The site on this target, an HTH LytTR-type domain-containing protein from Cytophagales, mixes nonpolar helix side chains with a polar strand and adjoining loops. A binder must cover the greasy surface without stranding charges or backbone hydrogen-bonding groups away from water.

Target sequence: MNQPAAPTSCIHIGGYAHVQPEEILFCRGDSNYTHVYFVKRRKMTVATTLGTLEDRLTAEGFVRVNRSELVNRNHIENYDGHRVTLSNGTMMPISRRRRKDVRQQLESAFGVFQTLPLQYA

Starting nanobody (VHH) sequence: QVQLQESGGGLVQAGGSLRLSCAASGIISGNTDMAWYRQTPGKQRERIAIINSRGSTEYVDSVKGRFTISRDDAKNTMYLQMNSLIPEDTAVYYCNLIDRLPGGFRLFWGRGTQVTVSS

Computed backbone of the complex, before any changes:
């Protein structure tokens, strides 16, 4: 590039690796590392914690579904209140304590209009 | 399996109009929301318009007054009429269908159609 342009929407994921958020399918924490799974390329393993990646990716539409998994909501194909299924068929449980928050985030993101009745027990 | 196919994209001069269509096929419940998203390179998709099963609509501020979403349930087709186009509207436009289920939903995405607005 010959002059400064608006920055691309790249996110630092670890080391010198910068990726566009749309490339990421989900992230999975593994002890001291995080595995970053992509839509069209090989996964990367980085020393960046899942919590740090969550902080960087929340504004990009990523949702923490359990202790070890952070998903790109733009790749969710099925949500049944207890699990999400991604575009590559991967299924992930939503931890009990996160279920209400995840529901609120997904309903806000995917245009659940004000409906009556809402899902109440 | 529900499949979505967008059409109507293309190149248009600023100030012009386009009408996008999204045809849905497969088994669809009677409780669906449908939406248009758009995406520029390097960014996540963003929703710009949504229409629920009762015909109620919402738009983001940047398209209000210029774009109109509608649906024809007899044809299982959703439309986006785009008027007064500006170069900032250049993007890939995606159709999205939200099939509501007890306690959750299924999401279906089209393959996208390019809209290019030249100045």
């Amino acid at each position: 590039m010959n002059q400064p342009a608006a920055p691309t929407s790249c996110i630092h994921i670890g080391g010198y690796a910068h990726v566009q958020p749309e490339e990421i399918l989900f992230c999975r924490g593994d002890s001291n590392y995080t595995h970053v799974y992509f839509v069209k390329r090989r996964k990367m393993t980085v020393a960046t914690t899942l919590g740090t990646l969550e902080d960087r990716l929340t504004a990009e539409g990523f949702v923490r579904v359990n202790r070890s998994e952070l998903v790109n909501r733009n790749h969710i194909e099925n949500y049944d209140g207890h699990r999400v299924t991604l575009s590559n068929g991967t299924m992930m449980p939503i931890s009990r304590r996160r279920r209400k928050d995840v529901r609120q985030q997904l309903e806000s993101a995917f245009g659940v209009f004000q409906t009556l009745p809402l899902q109440y027990a | 399996q529900v499949q979505l196919q967008e059409s109507g994209g293309g190149l248009v001069q600023a100030g012009g109009s386009l009408r996008l269509s999204c045809a849905a096929s497969g088994i669809i419940s009677g409780n669906t929301d449908m939406a248009w998203y758009r995406q520029t390179p390097g960014k996540q998709r963003e929703r710009i318009a949504i229409i629920n099963s009762r015909g109620s609509t919402e738009y983001v501020d940047s398209v209000k007054g210029r774009f109109t979403i509608s649906r024809d349930d007899a044809k299982n087709t959703m439309y986006l009429q785009m008027n007064s186009l500006i170069p900032e509207d250049t993007a890939v436009y995606y159709c999205n269908l939200i099939d509501r289920l007890p306690g959750g939903f299924r999401l279906f995405w089209g393959r996208g159609t390019q809209v290019t607005v030249s100045s």

Every structure and binding outcome here comes from prediction rather than measurement. Numbering is sequential along each chain, not by an antibody scheme, and residues are the binder's unless marked as the target's.

Initially, Phe105 and Leu107 in CDR3 form backbone hydrogen bonds with target Tyr79 and Glu77, and both join Ile98 against target Phe110. CDR2 meets target Gly111 and Phe113. Each mutant is made from, and compared with, the current lead, at first the starting design.

## Leu107 to Tyr

With Leu107 changed to Tyr, the modelled interface deteriorates sharply. Leucine contacts target Ile76, Glu77 and Phe110, whereas the mutant has no reliable pose. The larger, polar-tipped ring may not fit this space.

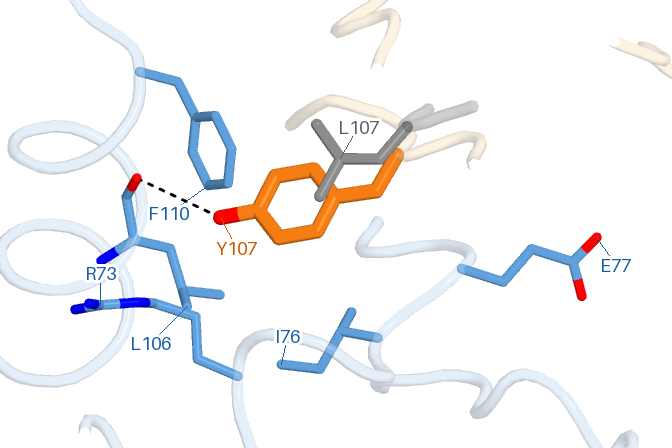
Leu107 to Tyr near target Ile76, Glu77 and Phe110, with the old side chain gray, the new one orange and target residues blue. Dashes in these pictures mark polar contacts in a single prediction; the discussion ignores those that don't recur across predictions.

## Phe105 to Ile

Mutating Phe105 to Ile gives a much poorer predicted binder. Phenylalanine lies against target Tyr79, Leu106 and Phe110, while isoleucine reaches only target Tyr79 and Glu107. Backbone hydrogen bonds to target Glu77, Tyr79 and Gly81 disappear, despite new contacts from Trp109. The ring probably anchors the loop.

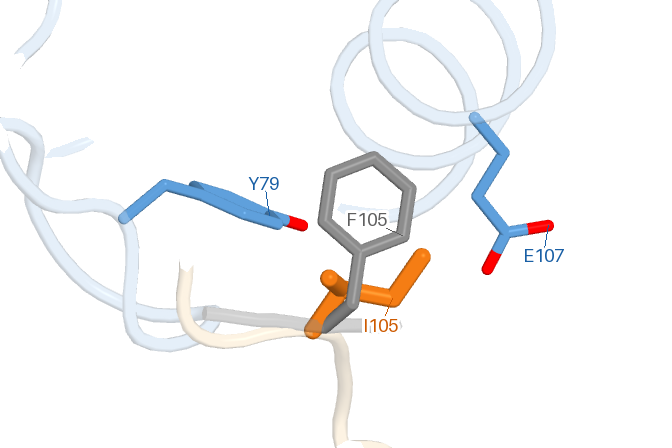
Phe105 to Ile near target Tyr79 and Glu107, with the old binder laid onto the new pose.

## Ile51 to Met, Phe105 to Arg

Together, Ile51 to Met and Phe105 to Arg are predicted to impair binding severely. No dependable pose emerges. Ile51 in CDR2 has no stable target contact, so the charge replacing the ring is the likelier cause, although this mutant cannot separate them.

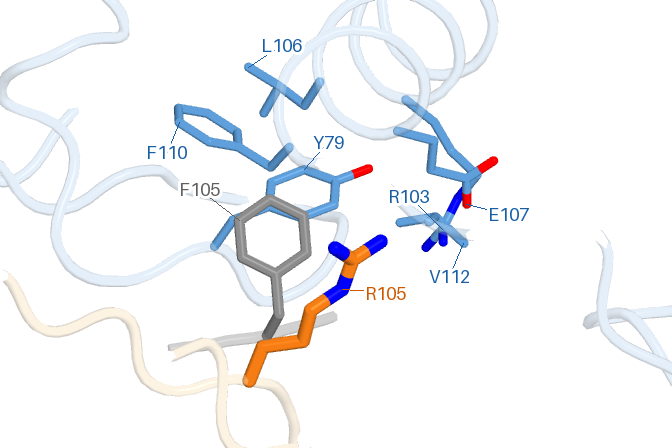
Phe105 to Arg, laid onto the earlier pose, near target Tyr79, Leu106 and Phe110.

## Arg54 to Ser, Arg100 to Leu

The modelled interface improves when Arg54 becomes Ser and Arg100 becomes Leu. Both arginines only graze the target. Ser54 makes no lasting contact, but Leu100 settles against target Val112, as Phe105 now does, and framework Arg45 bonds to the backbone of target Asn74. Leucine plausibly suits valine better than a charged residue does, though neither mutation is isolated. Both enter the current lead.

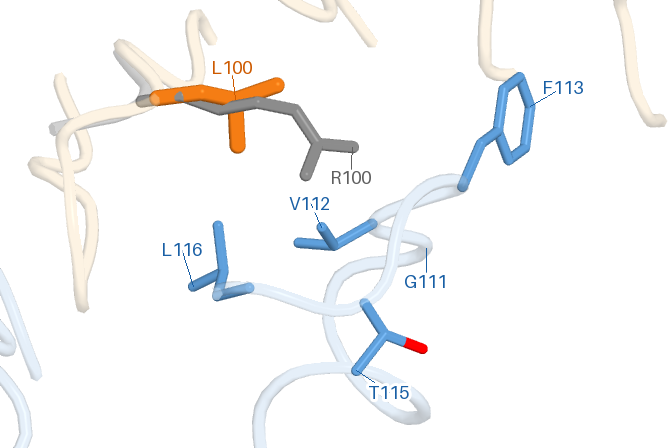
Arg100 to Leu near target Gly111, Val112 and Phe113.

## Ile50 to Leu

Ile50 to Leu, in CDR2, yields a better predicted binder and is carried forward. Leucine keeps the contact with target Gly111 and loses the one with target Phe113, so the contacts do not explain the gain.

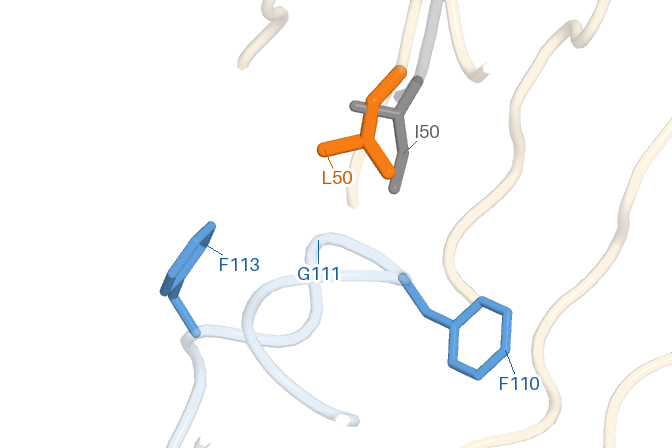
Ile50 to Leu near target Phe110, Gly111 and Phe113.

## Asp33 to Asn, Ile98 to Leu, Arg106 to Lys

Combining Asp33 to Asn, Ile98 to Leu and Arg106 to Lys is predicted to improve binding, and all three are kept. In CDR1, Asn33 removes a charge beside target Gly111 and Val112. Leu98 retains contact with target Phe110 and Val112, and Lys106 rests on target Asn78, which arginine only brushes. Framework Arg47 gains a hydrogen bond to target Gln114. No single mutation can be credited.

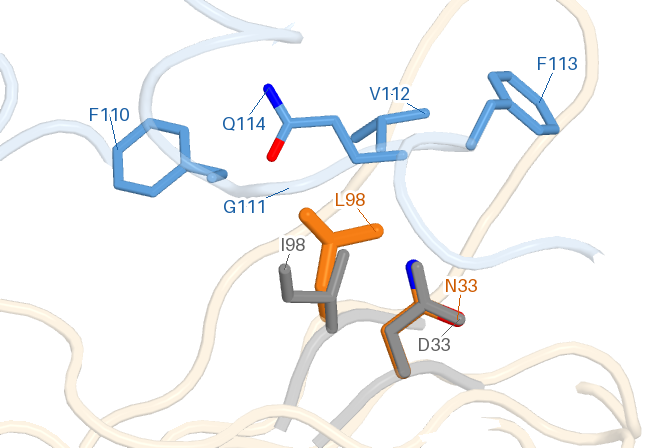
Ile98 to Leu and Asp33 to Asn near target Phe110, Gly111 and Val112.

## Phe105 to Arg

Phe105 to Arg, now alone, makes a far poorer predicted binder. The pose shifts, and arginine forms a salt bridge with target Glu107 but abandons target Leu106, Phe110 and Val112. Leu98 also loses its packing. The ion pair apparently cannot replace the nonpolar cluster.

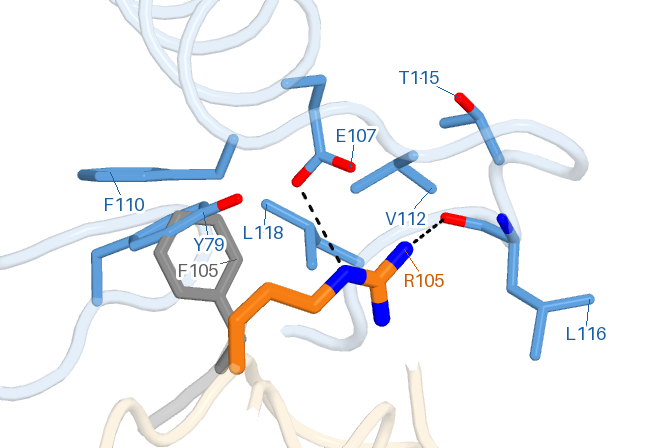
Phe105 to Arg near target Tyr79, Glu107 and Phe110.

## Glu58 to Val

Glu58 to Val leaves predicted binding essentially unchanged and is not adopted. This CDR2 position goes from skimming target Gln114 and Thr115 to packing against them, while Leu100 loses target Val112. The effects may cancel.

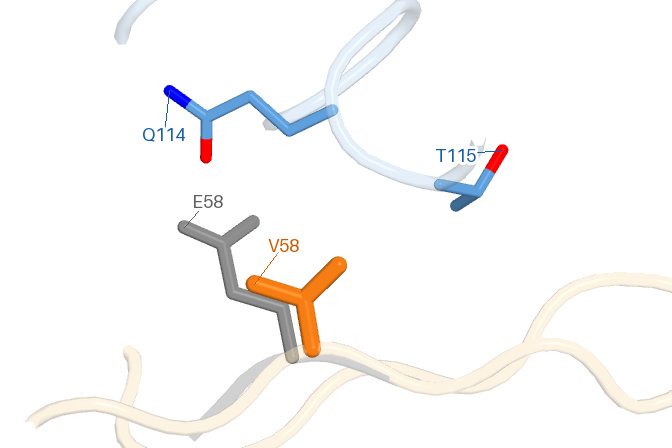
Glu58 to Val near target Gln114 and Thr115.

## Leu98 to Pro, Leu100 to Gln, Gly104 to Pro

With Leu98 to Pro, Leu100 to Gln and Gly104 to Pro, the modelled interface deteriorates greatly. No credible pose is found. Both leucines covering target Val112 are gone, and the prolines may distort CDR3, but their separate effects are unknown.

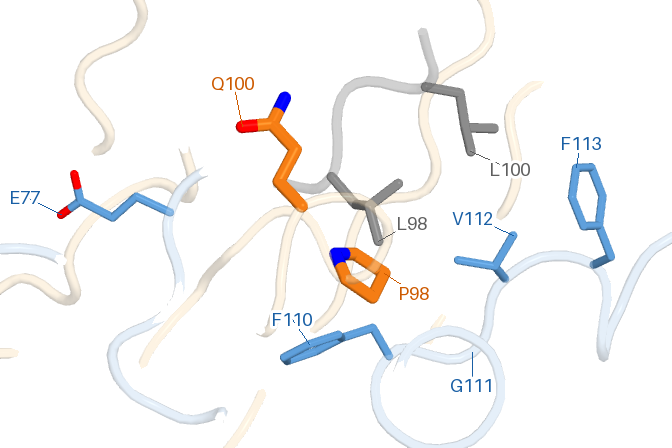
Leu98 to Pro and Leu100 to Gln, laid onto the earlier pose, near target Phe110 and Val112.

## Leu50 to Pro, Leu101 to Arg, Leu107 to Tyr

The mutant carrying Leu50 to Pro, Leu101 to Arg and Leu107 to Tyr is a much poorer predicted binder. It docks differently, with Tyr107 bonding to the backbone of target Tyr79 instead of Glu77, and position 50 moving from target Gly111 to Phe113. Position 101 stays clear of the target. Tyrosine, already damaging alone, may disturb the strand pairing, and proline may contribute.

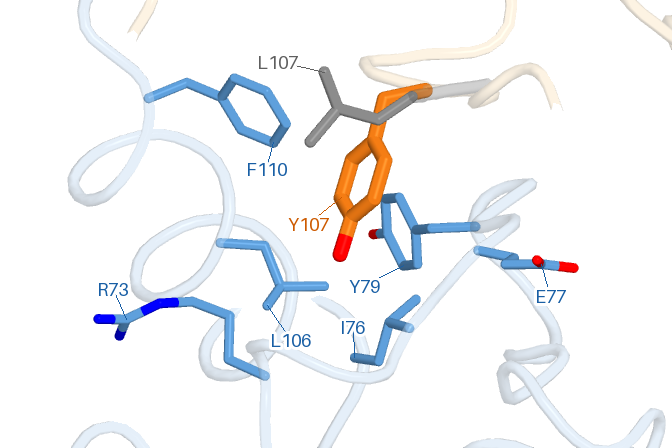
Leu107 to Tyr near target Glu77, Tyr79 and Phe110, with the old binder laid onto the new pose.

## Leu100 to Arg, Lys106 to Tyr, Leu107 to Ile

Leu100 to Arg, Lys106 to Tyr and Leu107 to Ile are together predicted to impair binding greatly. All three positions keep their partners, and the Arg47 bond to target Gln114 goes while other hydrogen bonds appear. Contacts explain little here, though returning a charge beside target Val112 could be costly.

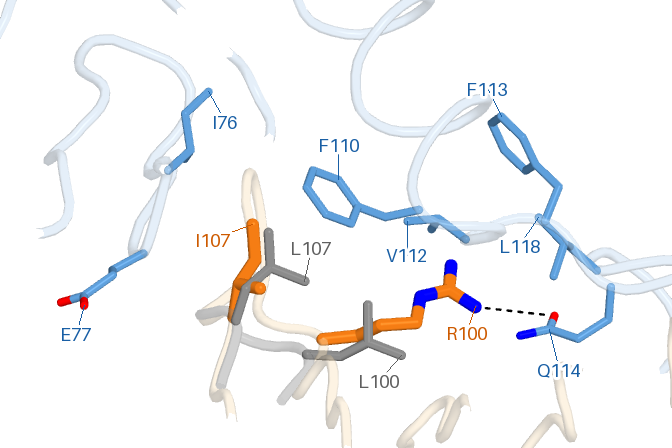
Leu107 to Ile and Leu100 to Arg near target Ile76, Phe110 and Val112.

## Asn52 to Gly, Gly104 to Arg

After Asn52 to Gly and Gly104 to Arg, the modelled interface deteriorates heavily. Position 52 in CDR2 loses target Leu116. Arg104 packs against target Asp80, but hydrogen bonds from Gly103 to target Arg103 and from Arg47 to target Gln114 vanish. The loop may need glycine's flexibility, although either mutation could be responsible.

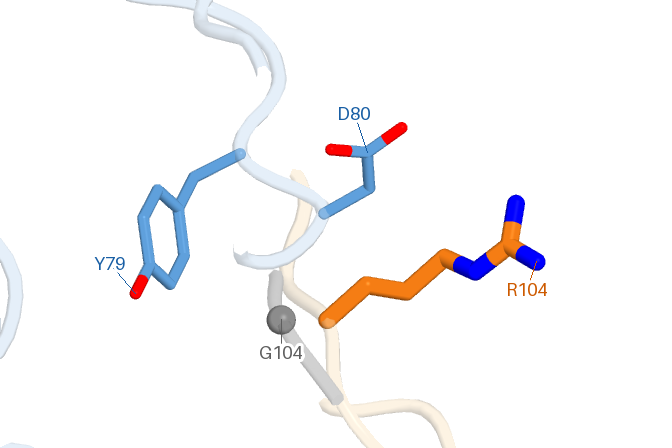
Gly104 to Arg near target Tyr79 and Asp80.

## Ser56 to Val

Predicted binding holds steady with Ser56 to Val, and the current lead stands. The CDR2 contact with target Thr115 and the Arg47 bond to target Gln114 lapse, while Asn33 bonds to the backbone of target Gly111. The lost contacts seem dispensable.

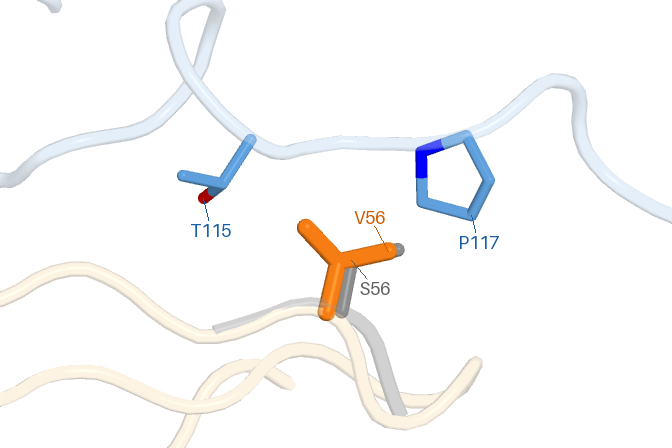
Ser56 to Val near target Thr115 and Pro117.

## Leu98 to Glu

Changing Leu98 to Glu is predicted to impair binding severely. Glutamate hardly reaches target Phe110 and Val112, which leucine covers, and Leu107 loses target Ile76. Hydrogen bonds to target Arg103 and Gln114 also go. A carboxylate is probably too costly to bury here.

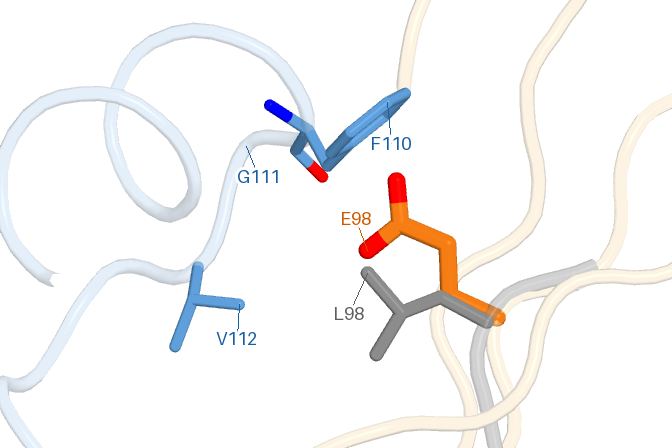
Leu98 to Glu near target Phe110, Gly111 and Val112.

## Glu58 to His, Leu107 to Ile

Glu58 to His with Leu107 to Ile gives a comparable predicted binder, which is not retained. His58 meets target Gln114, while Leu98 loses target Val112. Ile107 preserves packing on target Ile76 and Phe110 and the backbone bond to target Glu77, suggesting that either aliphatic isomer fits.

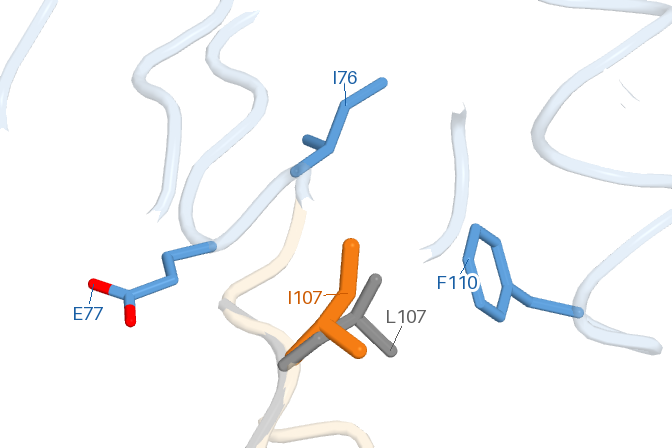
Leu107 to Ile near target Ile76, Glu77 and Phe110.

## Glu58 to Gln

With Glu58 to Gln, the modelled interface neither improves nor deteriorates appreciably, so the current lead stays. Glutamine only brushes target Gln114, and the loss of that residue's bond to Arg47 has no evident cost. The charge at position 58 appears unimportant.

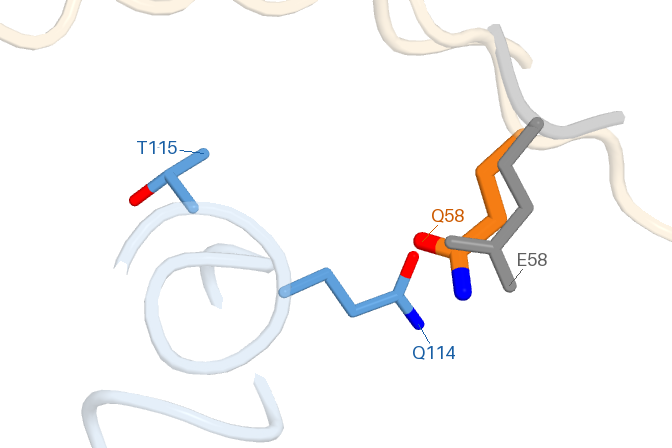
Glu58 to Gln near target Gln114 and Thr115.

## Thr57 to Lys, Lys106 to Phe

Thr57 to Lys plus Lys106 to Phe makes a poorer predicted binder. Position 57 in CDR2 loses a marginal contact with target Thr115, and Phe106 still meets target Asn78. A ring may suit this polar strand less well than lysine, but neither mutation is tested alone.

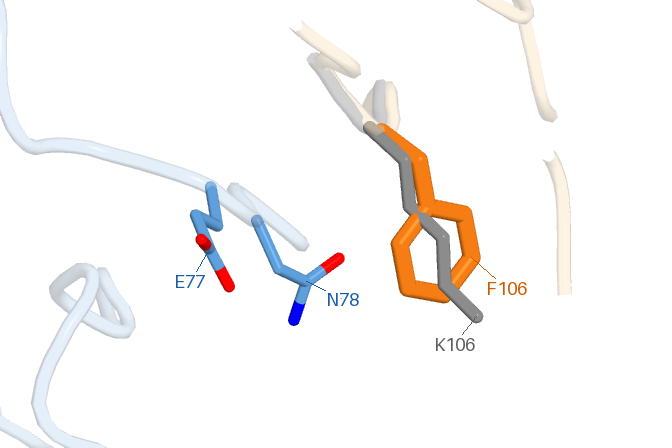
Lys106 to Phe near target Glu77 and Asn78.

## What the predictions favor

The best design carries Asp33 to Asn, Ile50 to Leu, Arg54 to Ser, Ile98 to Leu, Arg100 to Leu and Arg106 to Lys. It is a far better predicted binder than the start, with a confidently modelled interface.

Its sequence: QVQLQESGGGLVQAGGSLRLSCAASGIISGNTNMAWYRQTPGKQRERIALINSSGSTEYVDSVKGRFTISRDDAKNTMYLQMNSLIPEDTAVYYCNLLDLLPGGFKLFWGRGTQVTVSS

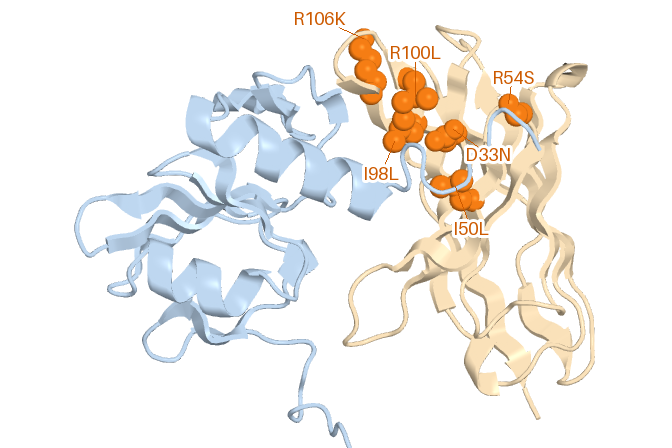
The whole final complex, with the target pale blue, the binder pale orange and side chains that differ from the start as orange spheres.

The predictions favor a CDR3 that pairs with the backbone of target Glu77, Tyr79 and Gly81 while covering target Phe110 and Val112 with nonpolar side chains. That means Phe at 105, Leu or probably Ile at 107, and an aliphatic residue at 98. Leu at 50, over target Gly111, is favored on its own. Leu100, Gly104 and Lys106 have support only from combined mutations, and positions 56 and 58 tolerate the changes tried.

The predictions disfavor charge at 98 or 105, replacing the ring at 105 with Ile, and Tyr at 107. Less certainly, they argue against prolines at the interface, polar residues at 100 and aromatic ones at 106.